# Minibinder variants against a RelE/ParE family toxin

The target was a type II toxin-antitoxin system RelE/ParE family toxin from Bacteroidota.

Target sequence: MEKRFEVVFLEQAIDFMSKVDKKAKAKIYYNLDKAKLGLDPKLFKKLTDDIWEFRTKYAGLQYRLFAFWDRTGKTETLVILTHGMVKKTDKVPKAEIEKAKQIRTEYFEQ

Starting binder sequence: HPLTPAQLDRLERRQLQRLGADTGDAINAAVRRIADANPGRSESTKLDKQAPAIDALERKYRAAKRRILRAFDRARQ

In silico complex, binder last:
Amino acid sequence: MEKRFEVVFLEQAIDFMSKVDKKAKAKIYYNLDKAKLGLDPKLFKKLTDDIWEFRTKYAGLQYRLFAFWDRTGKTETLVILTHGMVKKTDKVPKAEIEKAKQIRTEYFEQ
Amino acid sequence: HPLTPAQLDRLERRQLQRLGADTGDAINAAVRRIADANPGRSESTKLDKQAPAIDALERKYRAAKRRILRAFDRARQ
């Protein structure tokens, strides 16, 4: 299987991962790797026009890593991870989506 | 001439982003390598083997991040 994209972790995404329980964290990274190969389409889904999410369930908790596409490079398609959360309600809070949008704006202003 | 505050902010952001990207790449490579080295093992066993490698790489990330933040704090003084 060929990779569909490469994943780039921004600072807040790494910071989130550093606080996650060790086995849940390993599961999240494992699922990111599977999503890059297109092996399980449920792992990576669109939330809005600009913002996507990686989804992991582990030990009764639901984890979300928010992301956006960067297709500006000529040789690689990138998925940029902005930050993460543990989902505690039925919906992803609007504030988290807006945070991901702001991080995306700052990313492309560089 | 010394760098402006805006230039320092951009340089710091760029260095932190590169550190994050390099750390993520190293973690993904370790996750893949350990999974490939343990075919037929349960998911729980693979996760147990992957966790220490991830932890070590995250410790390196935190140390490198502190060094970057301190260097730019000094440059702003």
């Amino acid at each position: 299987m060929e990779k569909r994209f490469e994943v780039v972790f921004l600072e807040q995404a790494i910071d989130f991962m550093s606080k996650v329980d060790k086995k849940a964290k390993a599961k999240i990274y494992y699922n990111l790797d599977k999503a890059k190969l297109g092996l399980d389409p449920k792992l990576f889904k669109k939330l809005t026009d600009d913002i996507w999410e990686f989804r992991t369930k582990y030990a009764g908790l639901q984890y979300r890593l928010f992301a956006f596409w960067d297709r500006t490079g000529k040789t690689e398609t990138l998925v940029i991870l902005t930050h993460g959360m543990v989902k505690k309600t039925d919906k992803v809070p609007k504030a988290e989506i807006e945070k991901a949008k702001q991080i995306r704006t700052e990313y492309f202003e560089q | 001439h010394p760098l402006t505050p805006a230039q320092l902010d951009r340089l710091e952001r760029r260095q932190l982003q590169r550190l994050g990207a390099d750390t993520g790449d190293a973690i993904n490579a370790a996750v893949r390598r350990i999974a490939d080295a343990n075919p037929g093992r349960s998911e729980s066993t693979k996760l147990d083997k992957q966790a220490p490698a991830i932890d070590a790489l995250e410790r390196k990330y935190r140390a490198a991040k502190r060094r970057i933040l301190r260097a730019f704090d000094r440059a702003r003084q």

All structures and binding outcomes described here were computed, and none was measured.

Design 1. L8I, in the binder's first helix, had a neutral influence on predicted binding. Neither leucine nor isoleucine made steady contact with the target, so the change in branching probably had little to act on. The starting design remained the parent.

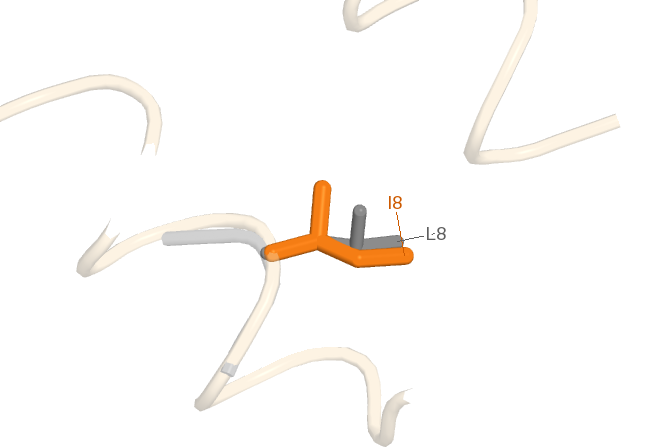
L8I, with the old binder laid onto the new pose, the old side chain gray and the new one orange; target residues, blue in close-ups, are too distant to be drawn here. Dashes in these pictures mark polar contacts in a single prediction; the text counts only contacts that most of the models share.

Design 2. If tested, L47D would be expected to come out behind the parent. Leu47, in the binder's second helix, had rested against target Ala26, Lys27 and Tyr58. Aspartate instead touched target Lys23 and hydrogen-bonded to Tyr58, while binder Glu43 lost its packing against target Lys27. A short, charged side chain was probably a poor substitute for leucine's nonpolar surface.

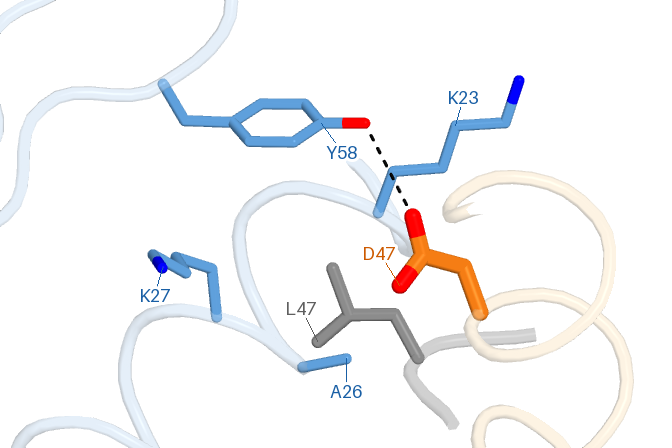
L47D with target Lys23, Ala26, Lys27 and Tyr58.

Design 3. The E43Q form of the binder was predicted to grip the target less tightly. Glu43, in the second helix, had formed a salt bridge with target Lys27. Glutamine stayed against that lysine but offered a neutral hydrogen bond, suggesting that the charge had been useful. Binder Ser44 also lost its hydrogen bond to target Lys23, although binder Ala21 gained contact with target Val8.

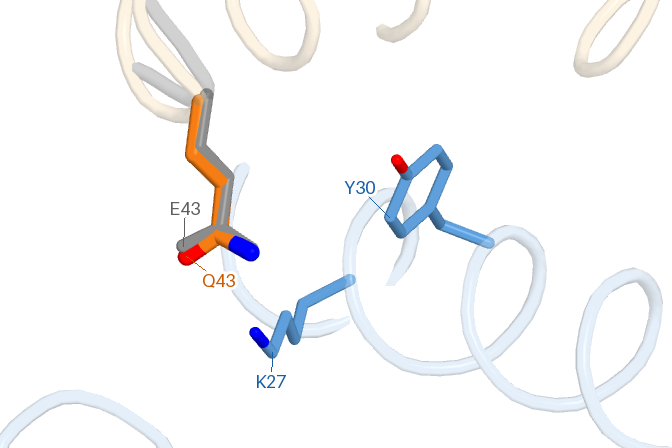
E43Q with target Lys27 and Tyr30.

Design 4. The E58Q/K65R variant bound the target worse, according to the prediction. In the binder's second helix, Gln58 replaced the salt bridge to target Lys25 with hydrogen bonds to Lys25 and Tyr29. Binder Lys65 had paired with both Glu11 and Asp15 of the target, whereas arginine paired only with Glu11. Reduced charge pairing was a plausible cause, but the cost could not be assigned to either edit.

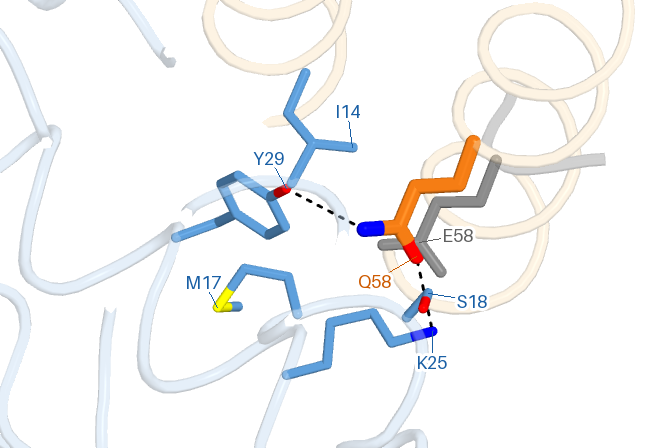
E58Q with target Ile14, Met17, Ser18, Lys25 and Tyr29.

Design 5. I27K/I54V, within the binding region, disfavored modelled binding. In the binder's first helix, Lys27 kept isoleucine's contact with target Tyr29 and added a hydrogen bond to it. In the second, Val54 still met target Lys25, Ala26 and Tyr29. The contacts alone did not explain the decline, though placing a charge in a packed site or shortening a nonpolar side chain could each carry a cost.

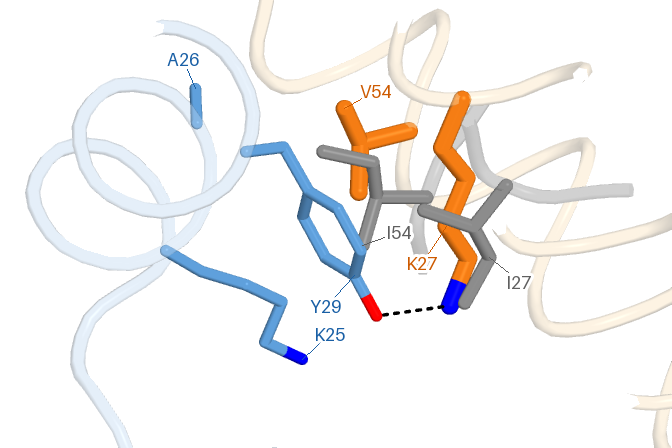
I54V and I27K with target Lys25, Ala26 and Tyr29.

Design 6. In a test, V31M/E58A would be expected to fall far behind the parent. Binder Val31 had sat against target Tyr29 and Tyr30, and binder Glu58 had paired with target Lys25. The variant could not be placed reliably on the target, so its contacts were unknown. Alanine cannot form that salt bridge, and methionine might have crowded the tyrosines.

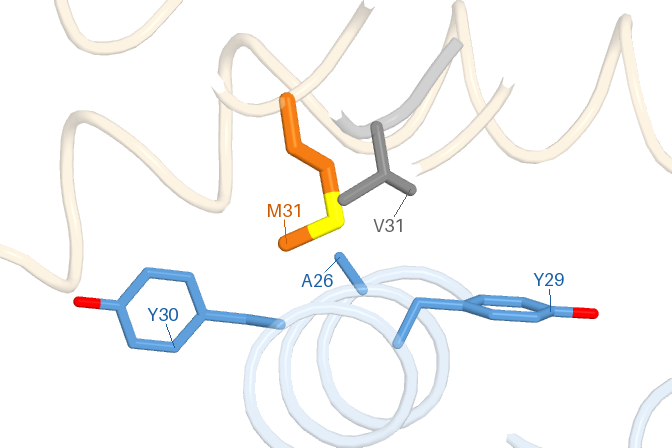
V31M with target Ala26, Tyr29 and Tyr30.

Design 7. The Q17L/E43D form was computed to hold the target less tightly. Gln17, in the binder's first helix, had touched target Leu10 and hydrogen-bonded to Gln110; leucine lay against target Tyr107 instead. Binder Asp43 kept its negative charge but made no steady contact, perhaps being too short to reach target Lys27. Either lost polar interaction could have contributed.

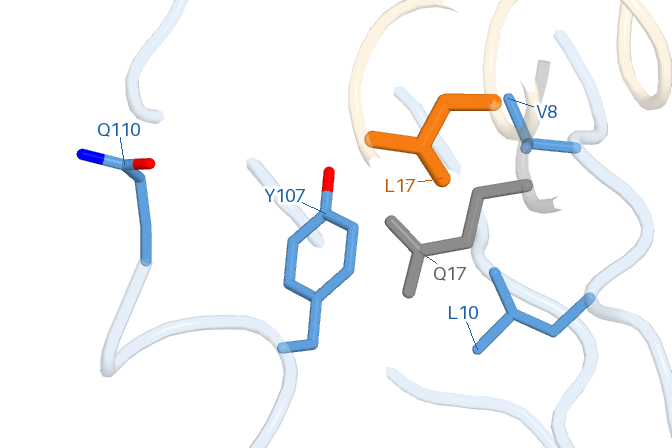
Q17L with target Val8, Leu10, Tyr107 and Gln110.

Design 8. The R70A variant was predicted to bind about as well as the parent. This position, late in the binder's second helix, had no lasting contact with the target as either arginine or alanine, which fitted the neutral result. The parent was still the starting design.

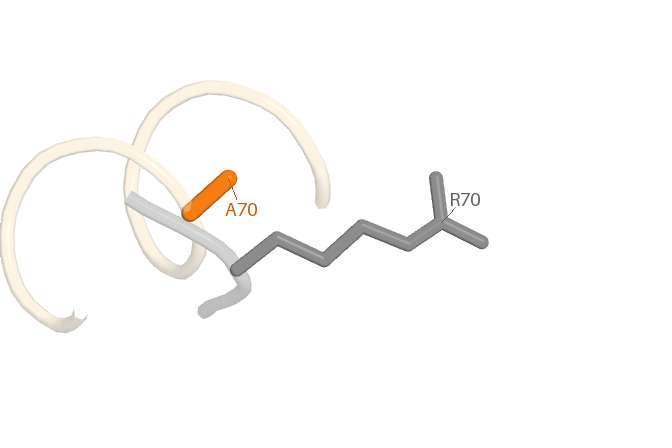
R70A, with no target residue near enough to be drawn.

Design 9. A21L/D48Y strongly disfavored predicted binding. Binder Ala21 had only grazed target Val8 and Phe9, while binder Asp48 had formed a salt bridge with target Lys23. No dependable arrangement of the complex emerged. Both edits added bulk near the target and one removed a charge, so crowding and lost pairing were possible but unconfirmed explanations.

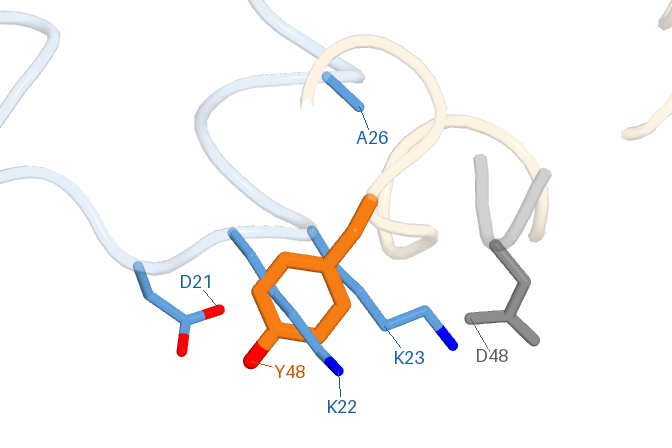
D48Y, with the variant laid onto the parent's pose beside target Asp21, Lys22, Lys23 and Ala26.

Design 10. If tested, Y61F would be expected to come out ahead of the parent. Tyr61, in the binder's second helix, had contacted target Ile14; phenylalanine lay against Glu11 and Asp15 as well. Removing the hydroxyl may have let the ring settle closer to this target helix. Binder Arg13 gained contact with target Glu106 and a salt bridge to Glu109, and binder Leu16 reached target Glu11. Meanwhile, binder Val31 and Glu43 let go of target Tyr30 and Lys27, respectively. Y61F was carried forward.

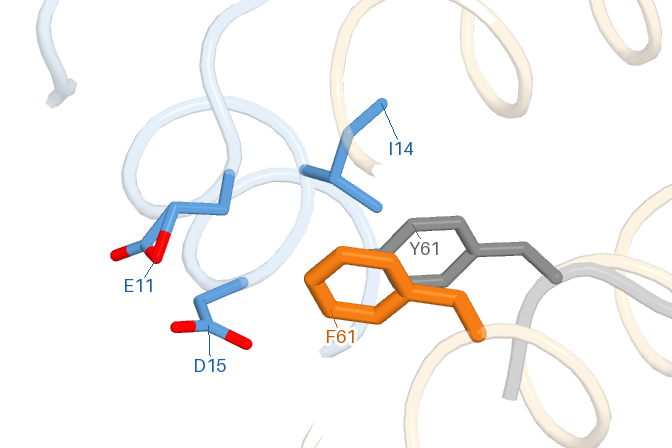
Y61F with target Glu11, Ile14 and Asp15.

Design 11. The R10V/F61N form had a weaker predicted grip on the target. Binder Val10 lost arginine's faint contact with target Gln110. Binder Asn61 merely brushed target Ile14, where phenylalanine had covered Glu11, Ile14 and Asp15. The binder also shifted, and its Arg13 lost the salt bridge to target Glu109. Losing the ring's packing seemed the likelier cause, although the edits were not separated.

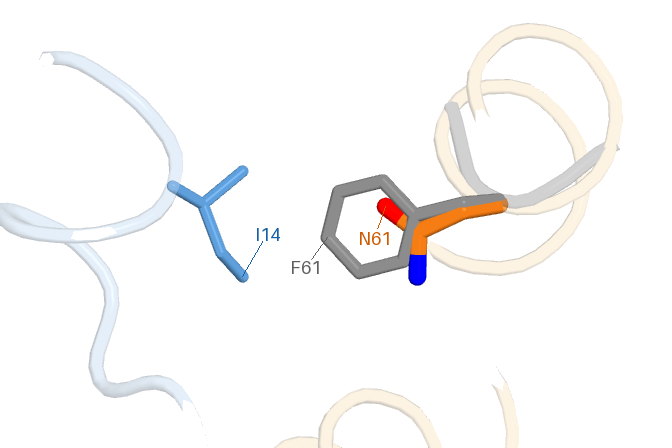
F61N with target Ile14, the old binder laid onto the new pose.

Design 12. The R14S variant bound worse in the modelling. Arg14, in the binder's first helix, had lain against target Gln110 and hydrogen-bonded to it; serine made no steady contact, probably for lack of reach. Binder Asp48 also lost a salt bridge to target Lys22. Binder Glu43 regained its pairing with target Lys27, apparently without making up the difference.

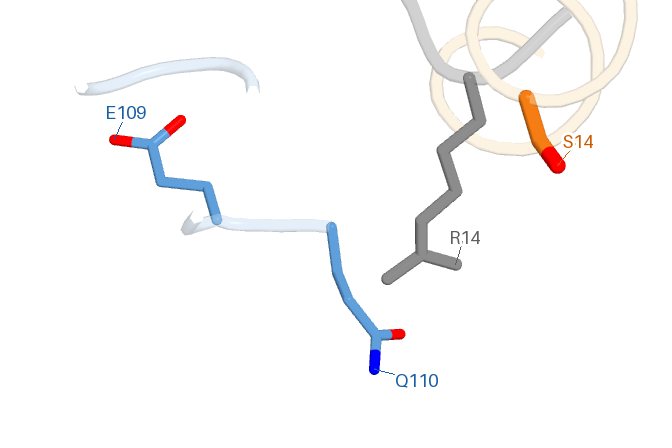
R14S with target Glu109 and Gln110.

Design 13. D48L/E58I, within the binding region, weighed heavily against predicted binding. In the parent, binder Asp48 and Glu58 had formed salt bridges with target Lys22 and Lys25, respectively. The variant's placement was too uncertain to yield contacts. Presenting nonpolar side chains to this lysine-rich stretch probably removed useful charge complementarity.

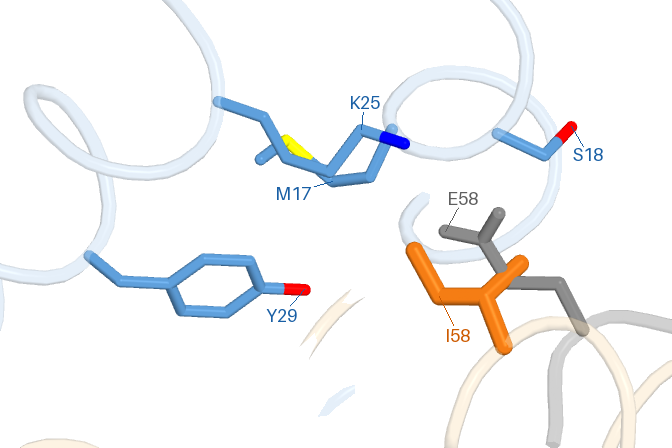
E58I with target Met17, Ser18, Lys25 and Tyr29.

Design 14. Put to a test, N28L/A35T would be expected to finish far ahead of the parent. In the binder's first helix, Asn28 had only skimmed target Val7, Phe9 and Tyr29, whereas leucine settled against Phe9, Tyr29 and Asp33. Binder Thr35 reached target Tyr30, where alanine had made no steady contact, and binder Val31 returned to that ring. Fuller coverage of this aromatic surface probably outweighed the salt bridges lost by binder Arg13 and Asp48. Neither edit was tried alone, and both were carried forward.

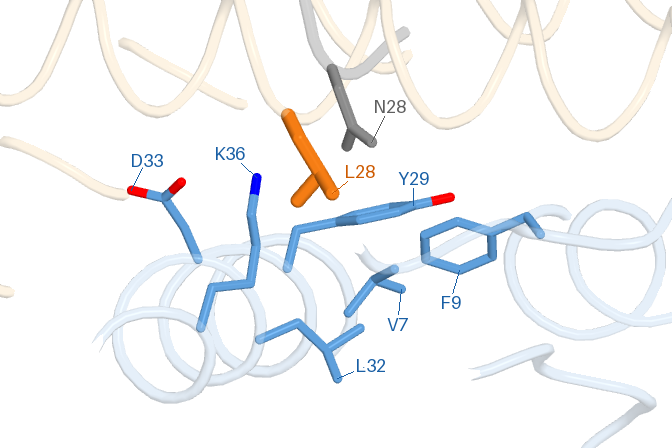
N28L with target Val7, Phe9, Tyr29, Leu32, Asp33 and Lys36.

Design 15. The E58V form was predicted to grip the target far less tightly. Binder Glu58 had touched target Ser18 and formed a salt bridge with Lys25; valine kept only the Ser18 contact. Binder Asp55 took over the pairing with target Lys25, but binder Val31 and Thr35 lost their contacts with target Tyr29 and Tyr30, respectively. This isolated edit suggested that position 58 needed a longer, polar side chain. Valine's low helix propensity might have added to the cost.

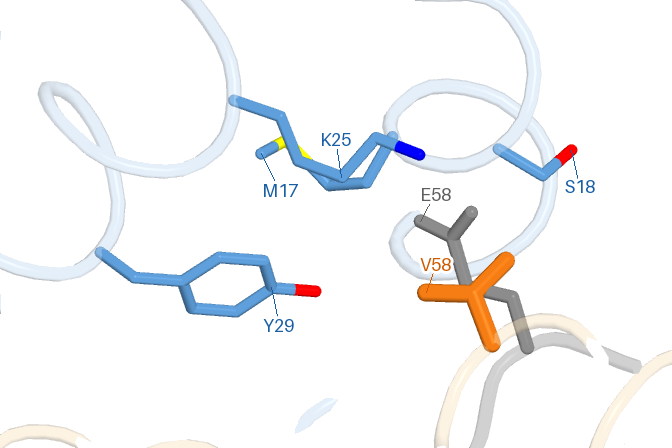
E58V with target Met17, Ser18, Lys25 and Tyr29.

Design 16. The Q17R/F61Y variant bound about equally well, by the prediction. Binder Arg17 kept glutamine's contact with target Tyr107 but lost those with Leu10 and Gln110. Binder Tyr61 touched only target Ile14, giving up Glu11 and Asp15. These losses did not explain the level outcome, particularly given phenylalanine's earlier advantage. The parent was kept.

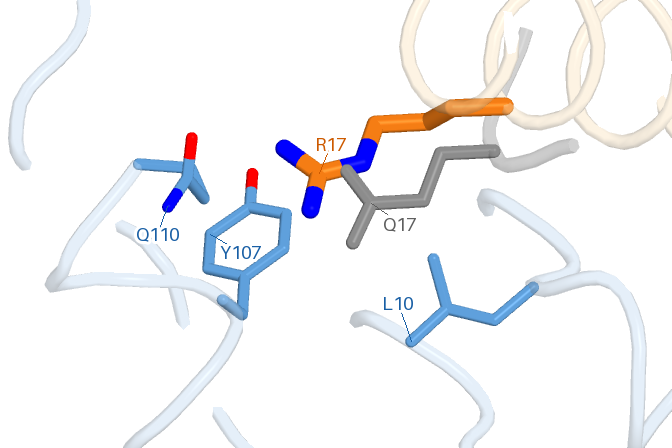
Q17R with target Leu10, Tyr107 and Gln110.

Design 17. L16H/S44Y disfavored computed binding. Leu16, in the binder's first helix, had packed against target Glu11, which histidine scarcely reached. In the second helix, Tyr44 preserved serine's hydrogen bond to target Lys23. Binder Thr23, Thr35 and Glu58 lost contact with target Ile14, Tyr30 and Ser18, respectively, and binder Asp25 came near the like-charged target Glu6. Generally looser packing may have been responsible, though neither edit could be singled out.

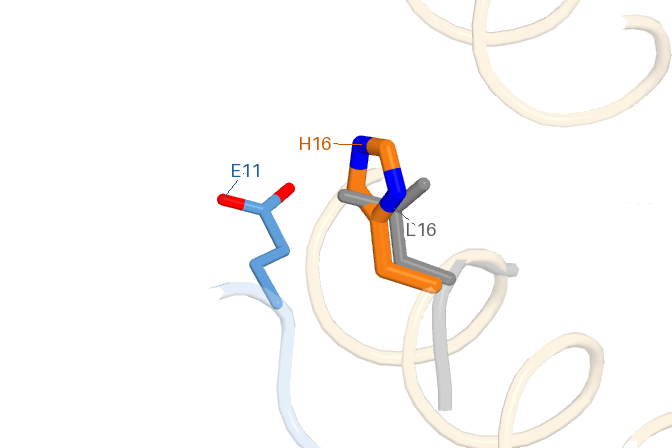
L16H with target Glu11, the old binder laid onto the new pose.

Design 18. If tested, E58Q/F61R would be expected to come out ahead of the parent. Binder Arg61 kept phenylalanine's contact with target Ile14 and formed salt bridges with Glu11 and Asp15, a plausible match for a nonpolar spot bordered by acids. Binder Gln58 gave up the salt bridge to target Lys25 but stayed against Ser18 and hydrogen-bonded to Tyr29. Binder Gln17 exchanged its hydrogen bond to target Gln110 for bonds to the backbone of Phe9 and Glu11. E58Q had fared worse alongside K65R in an earlier parent, so the gain could be credited only to the pair. Both edits were kept.

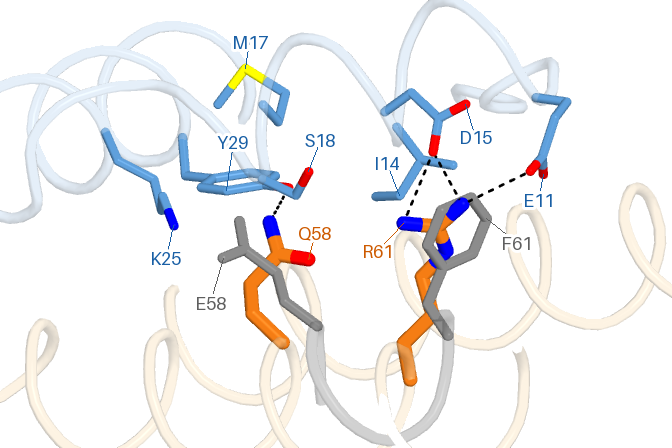
E58Q and F61R with target Glu11, Ile14, Asp15, Met17, Ser18, Lys25 and Tyr29.

Design 18 was the best overall, with far better predicted binding than the start and a confidently modelled interface. It differed from the start by N28L/A35T/E58Q/Y61R.

Final binder sequence: HPLTPAQLDRLERRQLQRLGADTGDAILAAVRRITDANPGRSESTKLDKQAPAIDALQRKRRAAKRRILRAFDRARQ

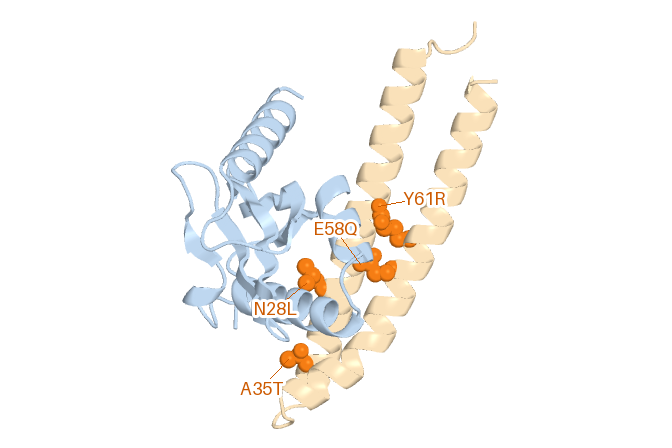
The whole final complex, with the target pale blue, the binder pale orange and the side chains that differ from the start as orange spheres.

Taken together, the predictions favored a nonpolar center on the binder, with Ile27, Leu28, Val31, Leu47 and Ile54 covering the target around Ala26, Tyr29 and Tyr30 and extending to the strand at Val7. The largest gain came with leucine at binder position 28 and threonine at 35 together, although Thr35 was not among the final contacts.

Around that center, the predictions favored long polar side chains matched to the target's charges. Binder Arg61 and Lys65 paired with target Glu11 and Asp15, binder Arg32 with target Asp33, and binder Glu43 with target Lys27. Binder position 61 did well with side chains large enough to cover target Ile14, notably phenylalanine or, alongside Gln58, arginine. Binder position 58 appeared to need glutamate or glutamine, able to bond with target Lys25 or Tyr29. Binder Gln17 supplied hydrogen bonds to the target backbone, and arginine was preferred to serine at binder position 14.

The predictions argued most strongly against nonpolar residues at binder position 58, since every design with alanine, isoleucine or valine there fared far worse. They also disfavored aspartate at 47 and glutamine at 43 and, with less certainty because the edits came in pairs, lysine at 27, asparagine at 61 and bulky uncharged residues at 48.